# Redesigning a minibinder against a Terasakiella hemerythrin-like protein

The target was a hemerythrin-like domain-containing protein from Terasakiella, possibly just one domain of it. Its site comprised two helical stretches and an adjoining loop, where it met a helical minibinder of 89 residues.

Target sequence: MFIELTPEYMLGIEAIDEQHLKICEWINTLHDHSQKDLNPNKITETLNNLAEYTQKHFSYEEKIMFKYKLPGLAEHIKQHREFFIILEAMMDEYLMLEEEEAKPFTNRLLNFLQEWLLDHIMKEDMKIRDVMTD

Starting binder: SEAEIARRAEDRVRRFEREGGRSEALVREILRLFGRLSPEGLRAAPPLYERLASRMPSWQIIVLLREALGADAEALRRFKRAMREVRAR

Structure prediction before any mutation:
């Protein structure tokens, strides 16, 4: 298992916690494909699924923040957009890679996904928990 | 001819843009046309690719690229090299 959400990452909001766990499942699937045979089709398909699910998750978080009038919504949306700007740039790089460059690149992608997700949960999503659960 | 293939690819990019930039079928057609170009002819492809990428996420286009060219490893390598050469400037 490449990424695991320990209890301190749980917000106590069932829908958000389930979505975070699902994103981790996609990241772990991407890691497994990268370690086995580095199959480009499985890697690109898994990444597309991860990106699509993450988009839905970000939309859900933004709706919750809007519904409860949480402060920092604009900054949260900006960070969500910055995630996809970075992901887009990395995928443009992946497009141009020679085959022998794929493993080091995929490792950088996995580290970005892990670090961004864990940092975002602890710094920004926990603000949702603080307001909604006391 | 390669000029005709390149013109067909550009015409399909224009149609893709007019139709809202969502048609996976048009993107597949365009990418298959790129696969028929020599390294010299492929100099026209990167600007057209950037127009696709301005409307559709790269992670989605890469799936379509592998569907269109993945069975022809040489075509895929030629396309990637053309992209690298243009972006290096």
């Amino acid at each position: 298992m490449f990424i695991e959400l320990t209890p301190e990452y749980m917000l106590g909001i069932e829908a958000i916690d389930e979505q975070h766990l699902k994103i981790c499942e996609w990241i772990n699937t991407l890691h497994d494909h990268s370690q086995k045979d580095l199959n480009p089709n499985k890697i690109t398909e898994t990444l597309n699924n991860l990106a699509e699910y993450t988009q839905k998750h970000f939309s859900y978080e933004e709706k919750i923040m809007f519904k409860y009038k949480l402060p920092g919504l604009a900054e949260h949306i900006k960070q969500h957009r910055e995630f996809f700007i970075i992901l887009e740039a990395m995928m443009d790089e992946y497009l141009m890679l020679e085959e022998e460059e794929a493993k080091p690149f995929t490792n950088r992608l996995l580290n970005f996904l892990q670090e961004w997700l864990l940092d975002h949960i602890m710094k920004e999503d926990m603000k949702i928990r603080d307001v909604m659960t006391d | 001819s390669e000029a005709e293939i390149a013109r067909r690819a550009e015409d399909r990019v224009r149609r893709f843009e007019r139709e809202g930039g969502r048609s996976e079928a048009l993107v597949r057609e365009i990418l298959r046309l790129f696969g028929r170009l020599s390294p010299e002819g492929l100099r026209a492809a990167p600007p057209l690719y950037e127009r696709l990428a301005s409307r559709m996420p790269s992670w989605q286009i890469i799936v379509l690229l592998r569907e269109a060219l993945g069975a022809d490893a040489e075509a895929l390598r030629r396309f990637k090299r053309a992209m690298r050469e243009v972006r290096a400037r």

All structures and binding outcomes were computed, not measured in the lab. Each round made swaps in the best binder so far, the parent sequence, and was judged against it. Residues belong to the binder unless marked as the target's.

1. With aspartate in place of Glu40 and tyrosine in place of Val63, the binder's predicted hold was stronger. Position 40, in helix 3, had no steady contact before or after. In helix 4, Tyr63 kept valine's contacts with target Thr44 and Asn48 and also reached target Glu45. The larger side chain was the likelier cause, though it was not tested alone. Both swaps entered the parent sequence.

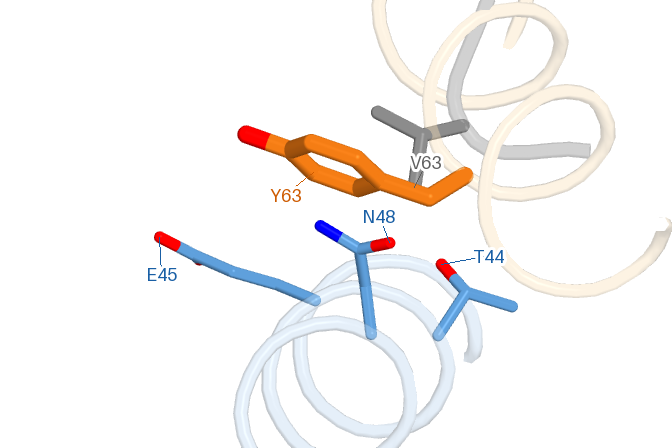
Tyrosine in place of Val63, with the old side chain gray, the new one orange, and target Thr44, Glu45 and Asn48 blue. These views use one predicted model apiece and draw its polar contacts as dashes; a bond that most other predictions lack is treated as absent in the text.

2. Given glutamate in place of Tyr49 and methionine in place of Leu65, predicted binding dropped sharply. Tyr49, in helix 3, had rested against target Leu95, which Leu65 only grazed. The variant could not be placed reliably. A charge beside that leucine may have been costly, but either swap could have been responsible.

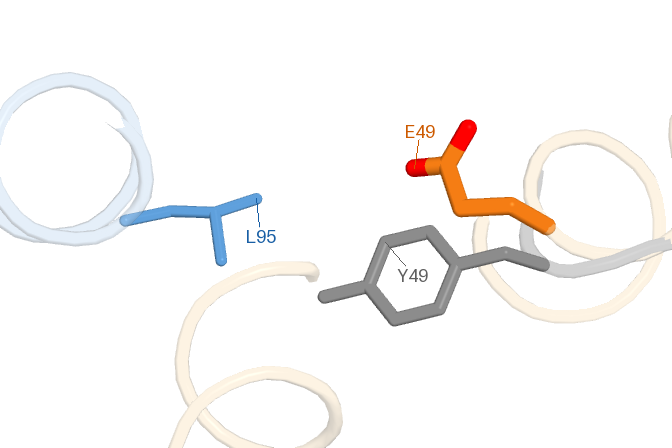
Glutamate in place of Tyr49 near target Leu95, with the variant laid onto the earlier pose.

3. Introducing phenylalanine in place of Tyr49 and methionine in place of Arg84 greatly decreased predicted affinity. Arg84, in helix 5, had hydrogen-bonded to the backbone of target Met96 and formed a salt bridge with target Glu98. Methionine's side chain could offer neither, and phenylalanine lacked tyrosine's hydroxyl. No dependable pose emerged to show which loss mattered.

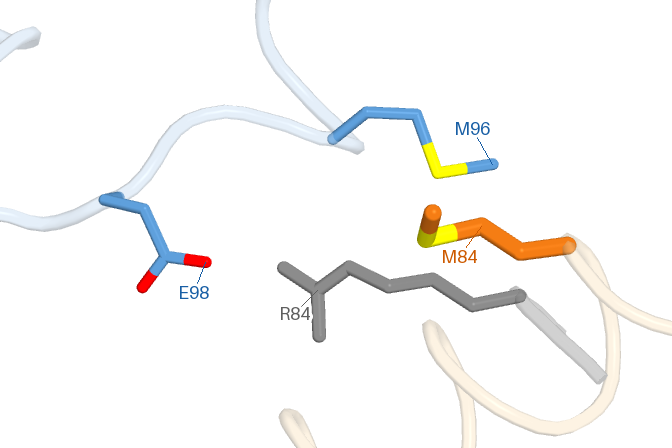
Methionine in place of Arg84, with target Met96 and Glu98.

4. With leucine in place of Arg66 and glutamine in place of Arg87, the modelled hold was far weaker. Arg66 had lain against target Pro40 and Thr44 and hydrogen-bonded to target Asn41, while Arg87 only brushed target Leu95 and Met96. Leucine's inability to form that bond was a possible cause, but the new pose was too uncertain to tell.

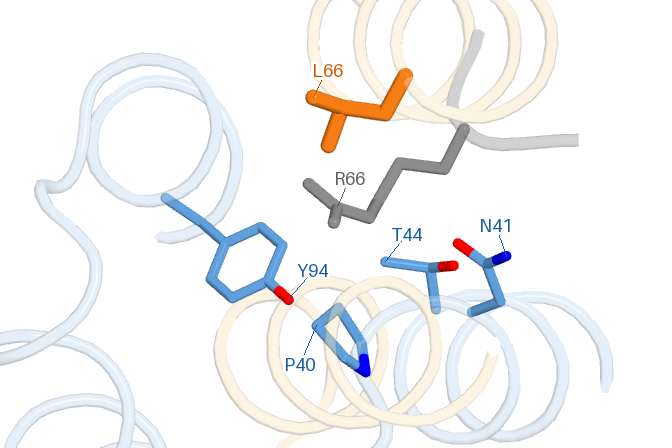
Leucine in place of Arg66 near target Pro40, Asn41, Thr44 and Tyr94, with the variant laid onto the earlier pose.

5. Given glutamine in place of Arg66, predicted binding rose. Glutamine still touched target Pro40 and Thr44, but its hydrogen bond went to target Tyr94 instead of Asn41. A shorter polar side chain apparently suited this spot. This variant became the parent sequence.

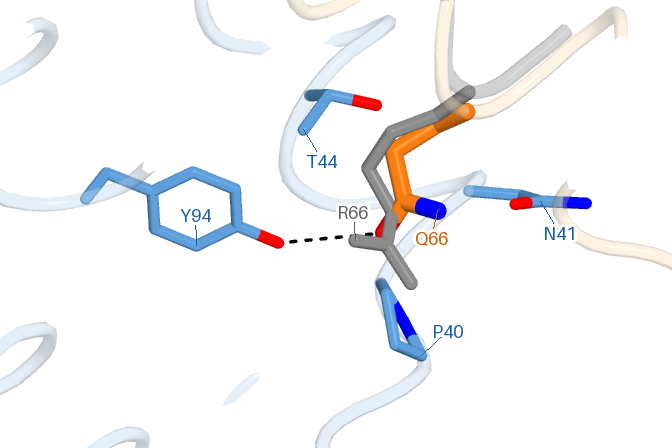
Glutamine in place of Arg66, with target Pro40, Asn41, Thr44 and Tyr94.

6. Introducing alanine in place of Leu65 and isoleucine in place of Gln66 greatly decreased computed affinity. Ile66 touched target Pro40, Asn41, Thr44 and Tyr94 but lost the hydrogen bond. Ala65 no longer reached target Leu95, and Tyr49 also left that residue. Packing at 66 may have been a poor substitute for polarity, although trimming Leu65 could also explain the result.

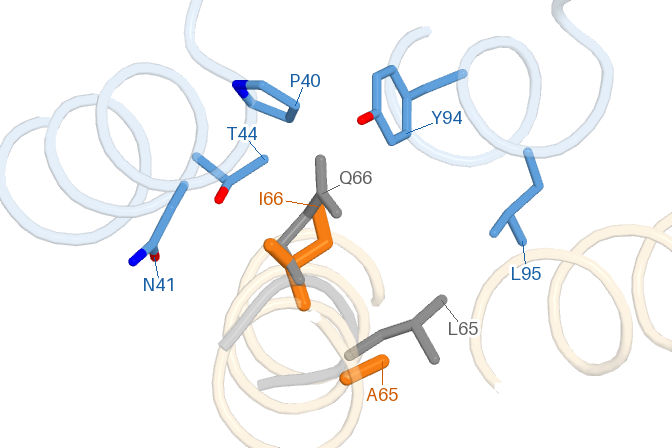
Isoleucine in place of Gln66 and alanine in place of Leu65, with target Pro40, Asn41, Thr44, Tyr94 and Leu95.

7. With methionine in place of Lys80 and threonine in place of Arg84, the predicted hold was much weaker. Lys80 had touched target Leu95, and Met80 added target Asp92 and Met96, while Thr84 lost steady contact altogether. The binder shifted, and Ser58 lost its hydrogen bonds to target Glu88. Removing two positive charges beside an acidic stretch may have unsettled the pose.

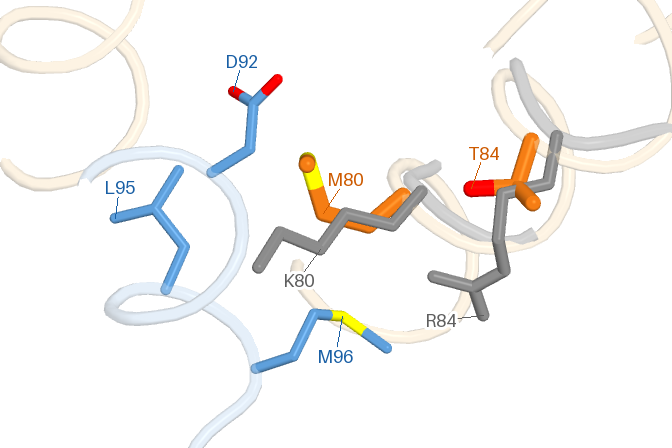
Methionine in place of Lys80 and threonine in place of Arg84 near target Asp92, Leu95 and Met96, with the old binder laid onto the new pose.

8. Given tyrosine in place of Trp59 and lysine in place of Tyr63, modelled binding dropped steeply. Trp59, in helix 4, had spanned both target helices, touching Asn48 and Ala51 on one and Phe84, Leu87 and Glu88 on the other. Tyrosine lost the last two, while Lys63 kept its predecessor's partners. This pointed to the smaller ring at 59, without clearing the lysine.

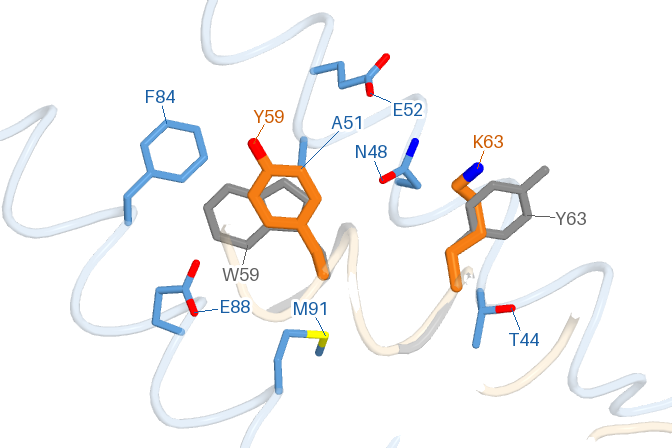
Tyrosine in place of Trp59 and lysine in place of Tyr63, with target residues including Thr44, Asn48, Ala51, Phe84 and Glu88.

9. Introducing aspartate in place of Gln66 left predicted affinity about the same. Aspartate gave up target Pro40 but touched target Asn41 and hydrogen-bonded to target Thr44 and Tyr94. Keeping the tyrosine bond may have made the charge tolerable. The parent sequence retained glutamine.

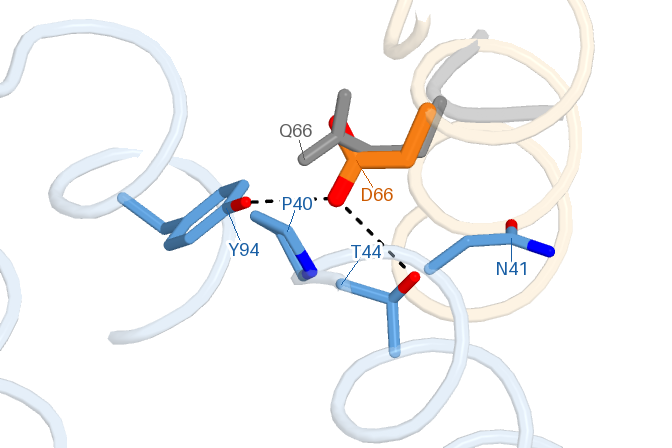
Aspartate in place of Gln66, with target Pro40, Asn41, Thr44 and Tyr94.

10. With tyrosine in place of Ile62, the computed hold was far weaker. Ile62, in helix 4, had nestled against target Met91 and Tyr94, whereas tyrosine touched target Met91 and Leu95. That small exchange hardly explained so large a loss. A bulky ring with a hydroxyl perhaps fitted this hydrophobic patch poorly.

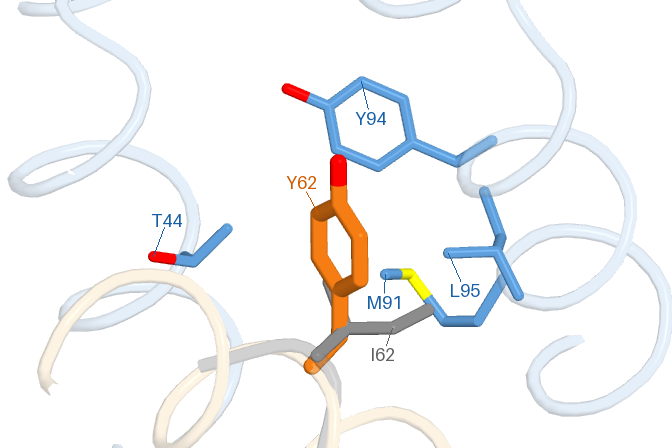
Tyrosine in place of Ile62, with target Thr44, Met91, Tyr94 and Leu95.

11. Given tryptophan in place of Lys80, predicted binding dropped sharply. Lysine had lain along target Leu95, and the variant had no trustworthy pose. This position near the target's loop seemed to need flexibility, positive charge or both, and tryptophan offered neither.

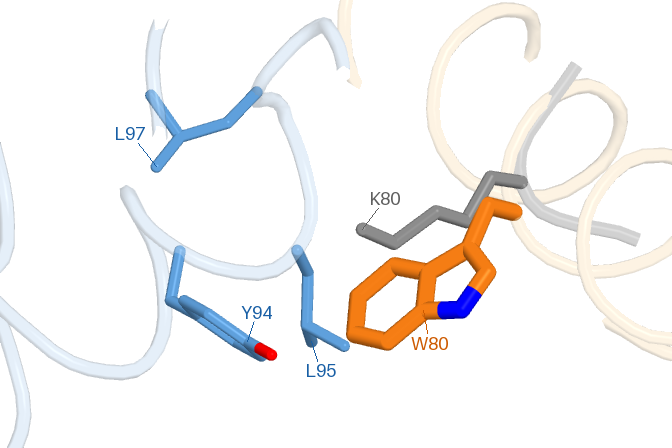
Tryptophan in place of Lys80, with target Tyr94, Leu95 and Leu97.

12. Introducing histidine in place of Arg84 left modelled affinity essentially unchanged. Histidine stayed against target Met96 but lost the salt bridge to target Glu98. That bridge therefore looked dispensable, and its loss alone was unlikely to explain rounds 3 and 7. The parent sequence kept arginine.

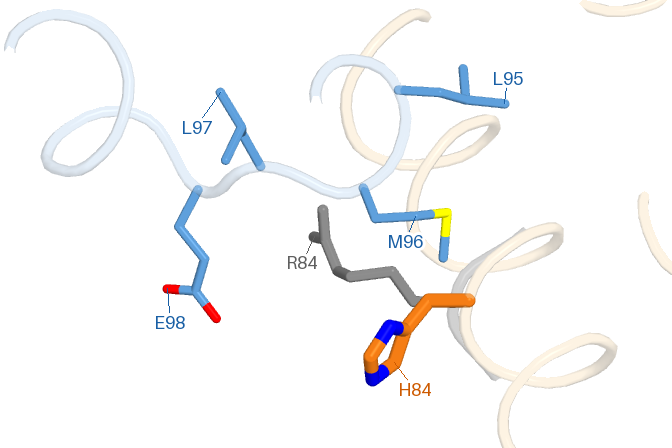
Histidine in place of Arg84, with target Leu95, Met96, Leu97 and Glu98.

13. With isoleucine in place of Trp59 and serine in place of Arg77, the predicted hold was weaker. Ile59 kept target Asn48 and found Leu47 and Met91, but gave up the target's Ala51, Phe84, Leu87 and Glu88. Ser77, in helix 5, lost arginine's salt bridge to target Glu99. Either loss could have mattered.

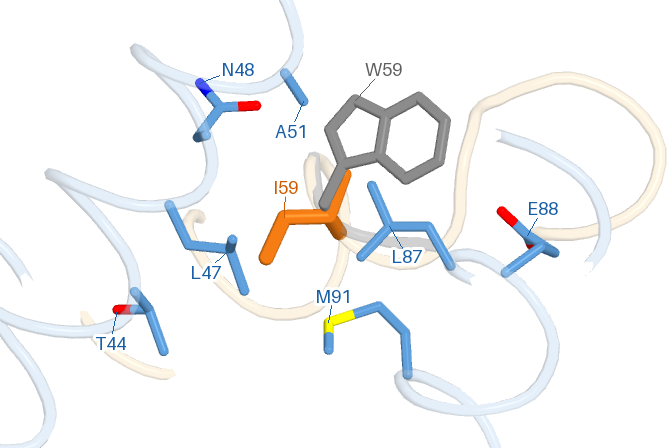
Isoleucine in place of Trp59, with target residues including Leu47, Asn48, Ala51, Leu87, Glu88 and Met91.

14. Given leucine in place of Ile62 and leucine in place of Arg84, computed binding dropped. Leu62 added target Thr44 and Leu95 to isoleucine's partners, while Leu84 kept target Met96 but lost the salt bridge. The contacts did not explain the decline. Since histidine had been tolerated at 84, the altered branching at 62 was a suspect, though unproven.

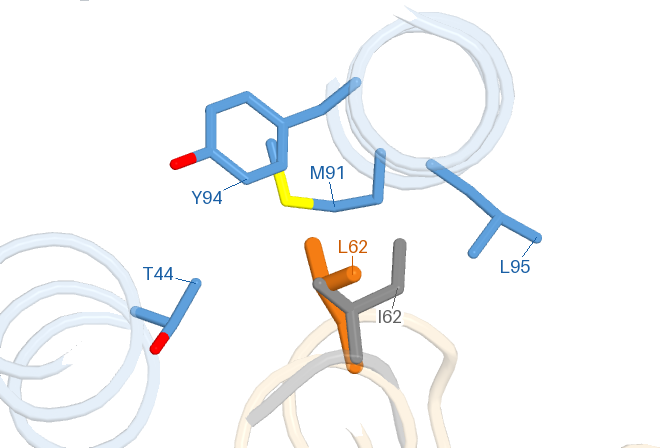
Leucine in place of Ile62, with target Thr44, Met91, Tyr94 and Leu95.

15. Introducing phenylalanine in place of Tyr63 and alanine in place of Arg84 left predicted affinity roughly level. Phe63 still covered target Thr44, Glu45 and Asn48, suggesting that the hydroxyl was unnecessary. Ala84 touched target Met96 without a salt bridge, and new contacts from Ser58, Ile62 and Arg87 may have compensated. Neither swap was kept.

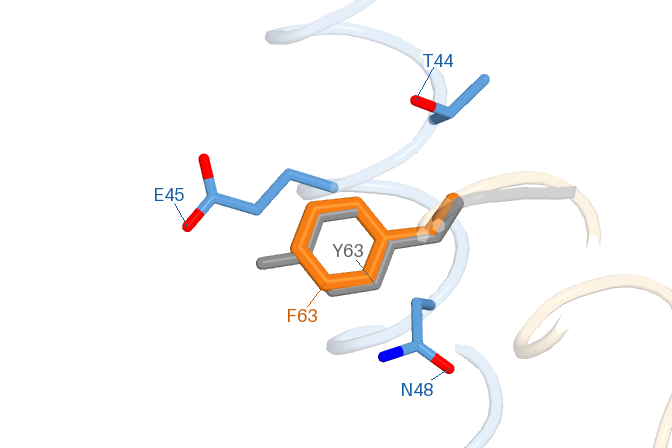
Phenylalanine in place of Tyr63, with target Thr44, Glu45 and Asn48.

16. With arginine in place of Trp59 and arginine in place of Gln66, the modelled hold was much weaker. Arg59 formed a salt bridge with target Glu88 and touched Met91, but left the target's Asn48, Phe84 and Leu87. Arg66 undid round 5's swap and lost the bond to target Tyr94. The new charge pair apparently could not repay these combined losses.

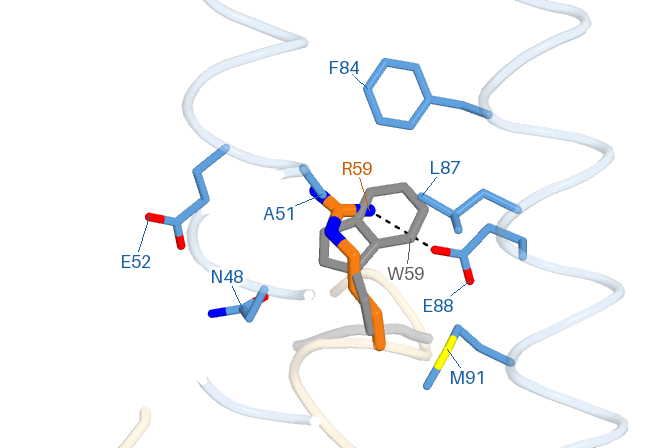
Arginine in place of Trp59, with target residues including Asn48, Ala51, Phe84, Leu87, Glu88 and Met91.

17. Given histidine in place of Gln66 and arginine in place of Lys80, predicted binding rose. His66 kept the hydrogen bond to target Tyr94 and added packing against that residue and target Asn41. Arg80 retained the positive charge and the contact with target Leu95, while reaching target Leu97 and hydrogen-bonding to the backbone of target Tyr94. Either or both could have helped, and both joined the parent sequence.

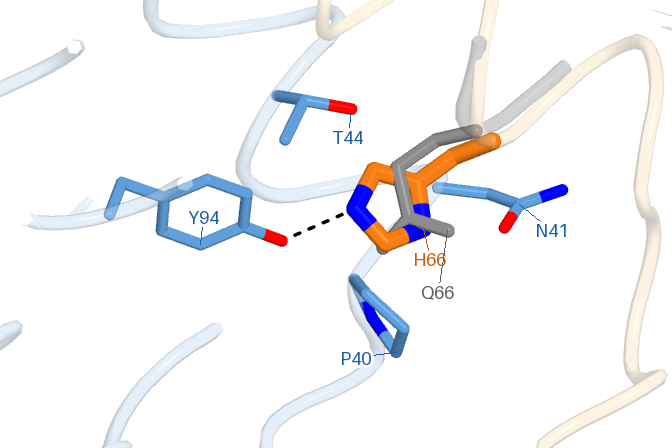
Histidine in place of Gln66, with target Pro40, Asn41, Thr44 and Tyr94.

18. Introducing tyrosine in place of Trp59 and tyrosine in place of Arg87 decreased computed affinity. Tyr59 lost tryptophan's contacts with target Leu47, Leu87 and Glu88, echoing round 8. Tyr87 stayed against target Met96 but lacked arginine's salt bridge to target Asp92. Both losses were plausible causes.

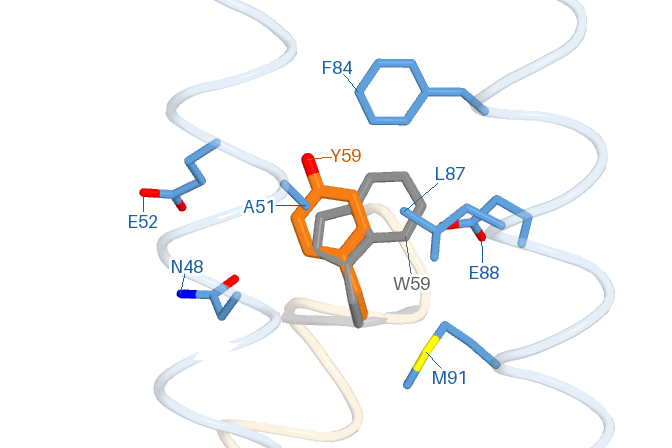
Tyrosine in place of Trp59, with target residues including Asn48, Ala51, Phe84, Leu87, Glu88 and Met91.

The best design came from round 17 and carried Asp40, Tyr63, His66 and Arg80. Its interface was modelled with confidence, and its predicted binding was far stronger than the starting binder's.

Final binder: SEAEIARRAEDRVRRFEREGGRSEALVREILRLFGRLSPDGLRAAPPLYERLASRMPSWQIIYLLHEALGADAEALRRFRRAMREVRAR

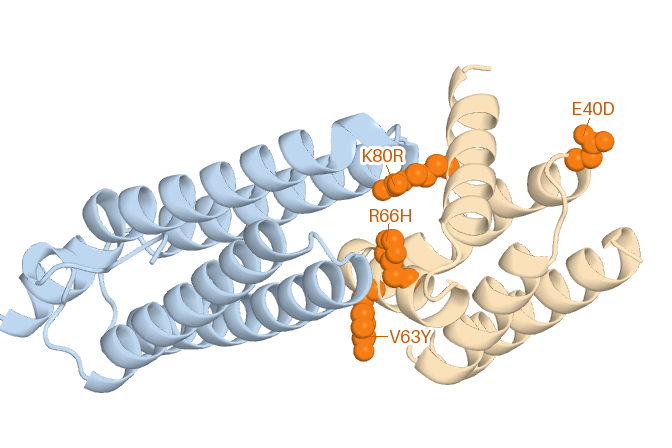
The final complex, with the target pale blue, the binder pale orange and side chains that differ from the start as orange spheres.

The predictions favored an interface built on helix 4. There, Trp59 bridged the target's two helices, Ser58 hydrogen-bonded to target Glu88, and Ile62 fitted against target Met91 and Tyr94. Position 63 suited an aromatic ring over target Thr44, Glu45 and Asn48. Position 66 suited a moderately sized polar side chain able to hydrogen-bond to target Tyr94. Helix 5 did best with a flexible, positive residue at 80, alongside Arg77 and Arg87 paired with target Glu99 and Asp92, while position 84 tolerated histidine or alanine.

The clearest things to avoid, by these predictions, were tyrosine at 62 and tryptophan at 80. Replacing Trp59, replacing Tyr49 beside target Leu95, or making position 66 purely hydrophobic also accompanied weaker predicted binding every time, though always together with a second swap.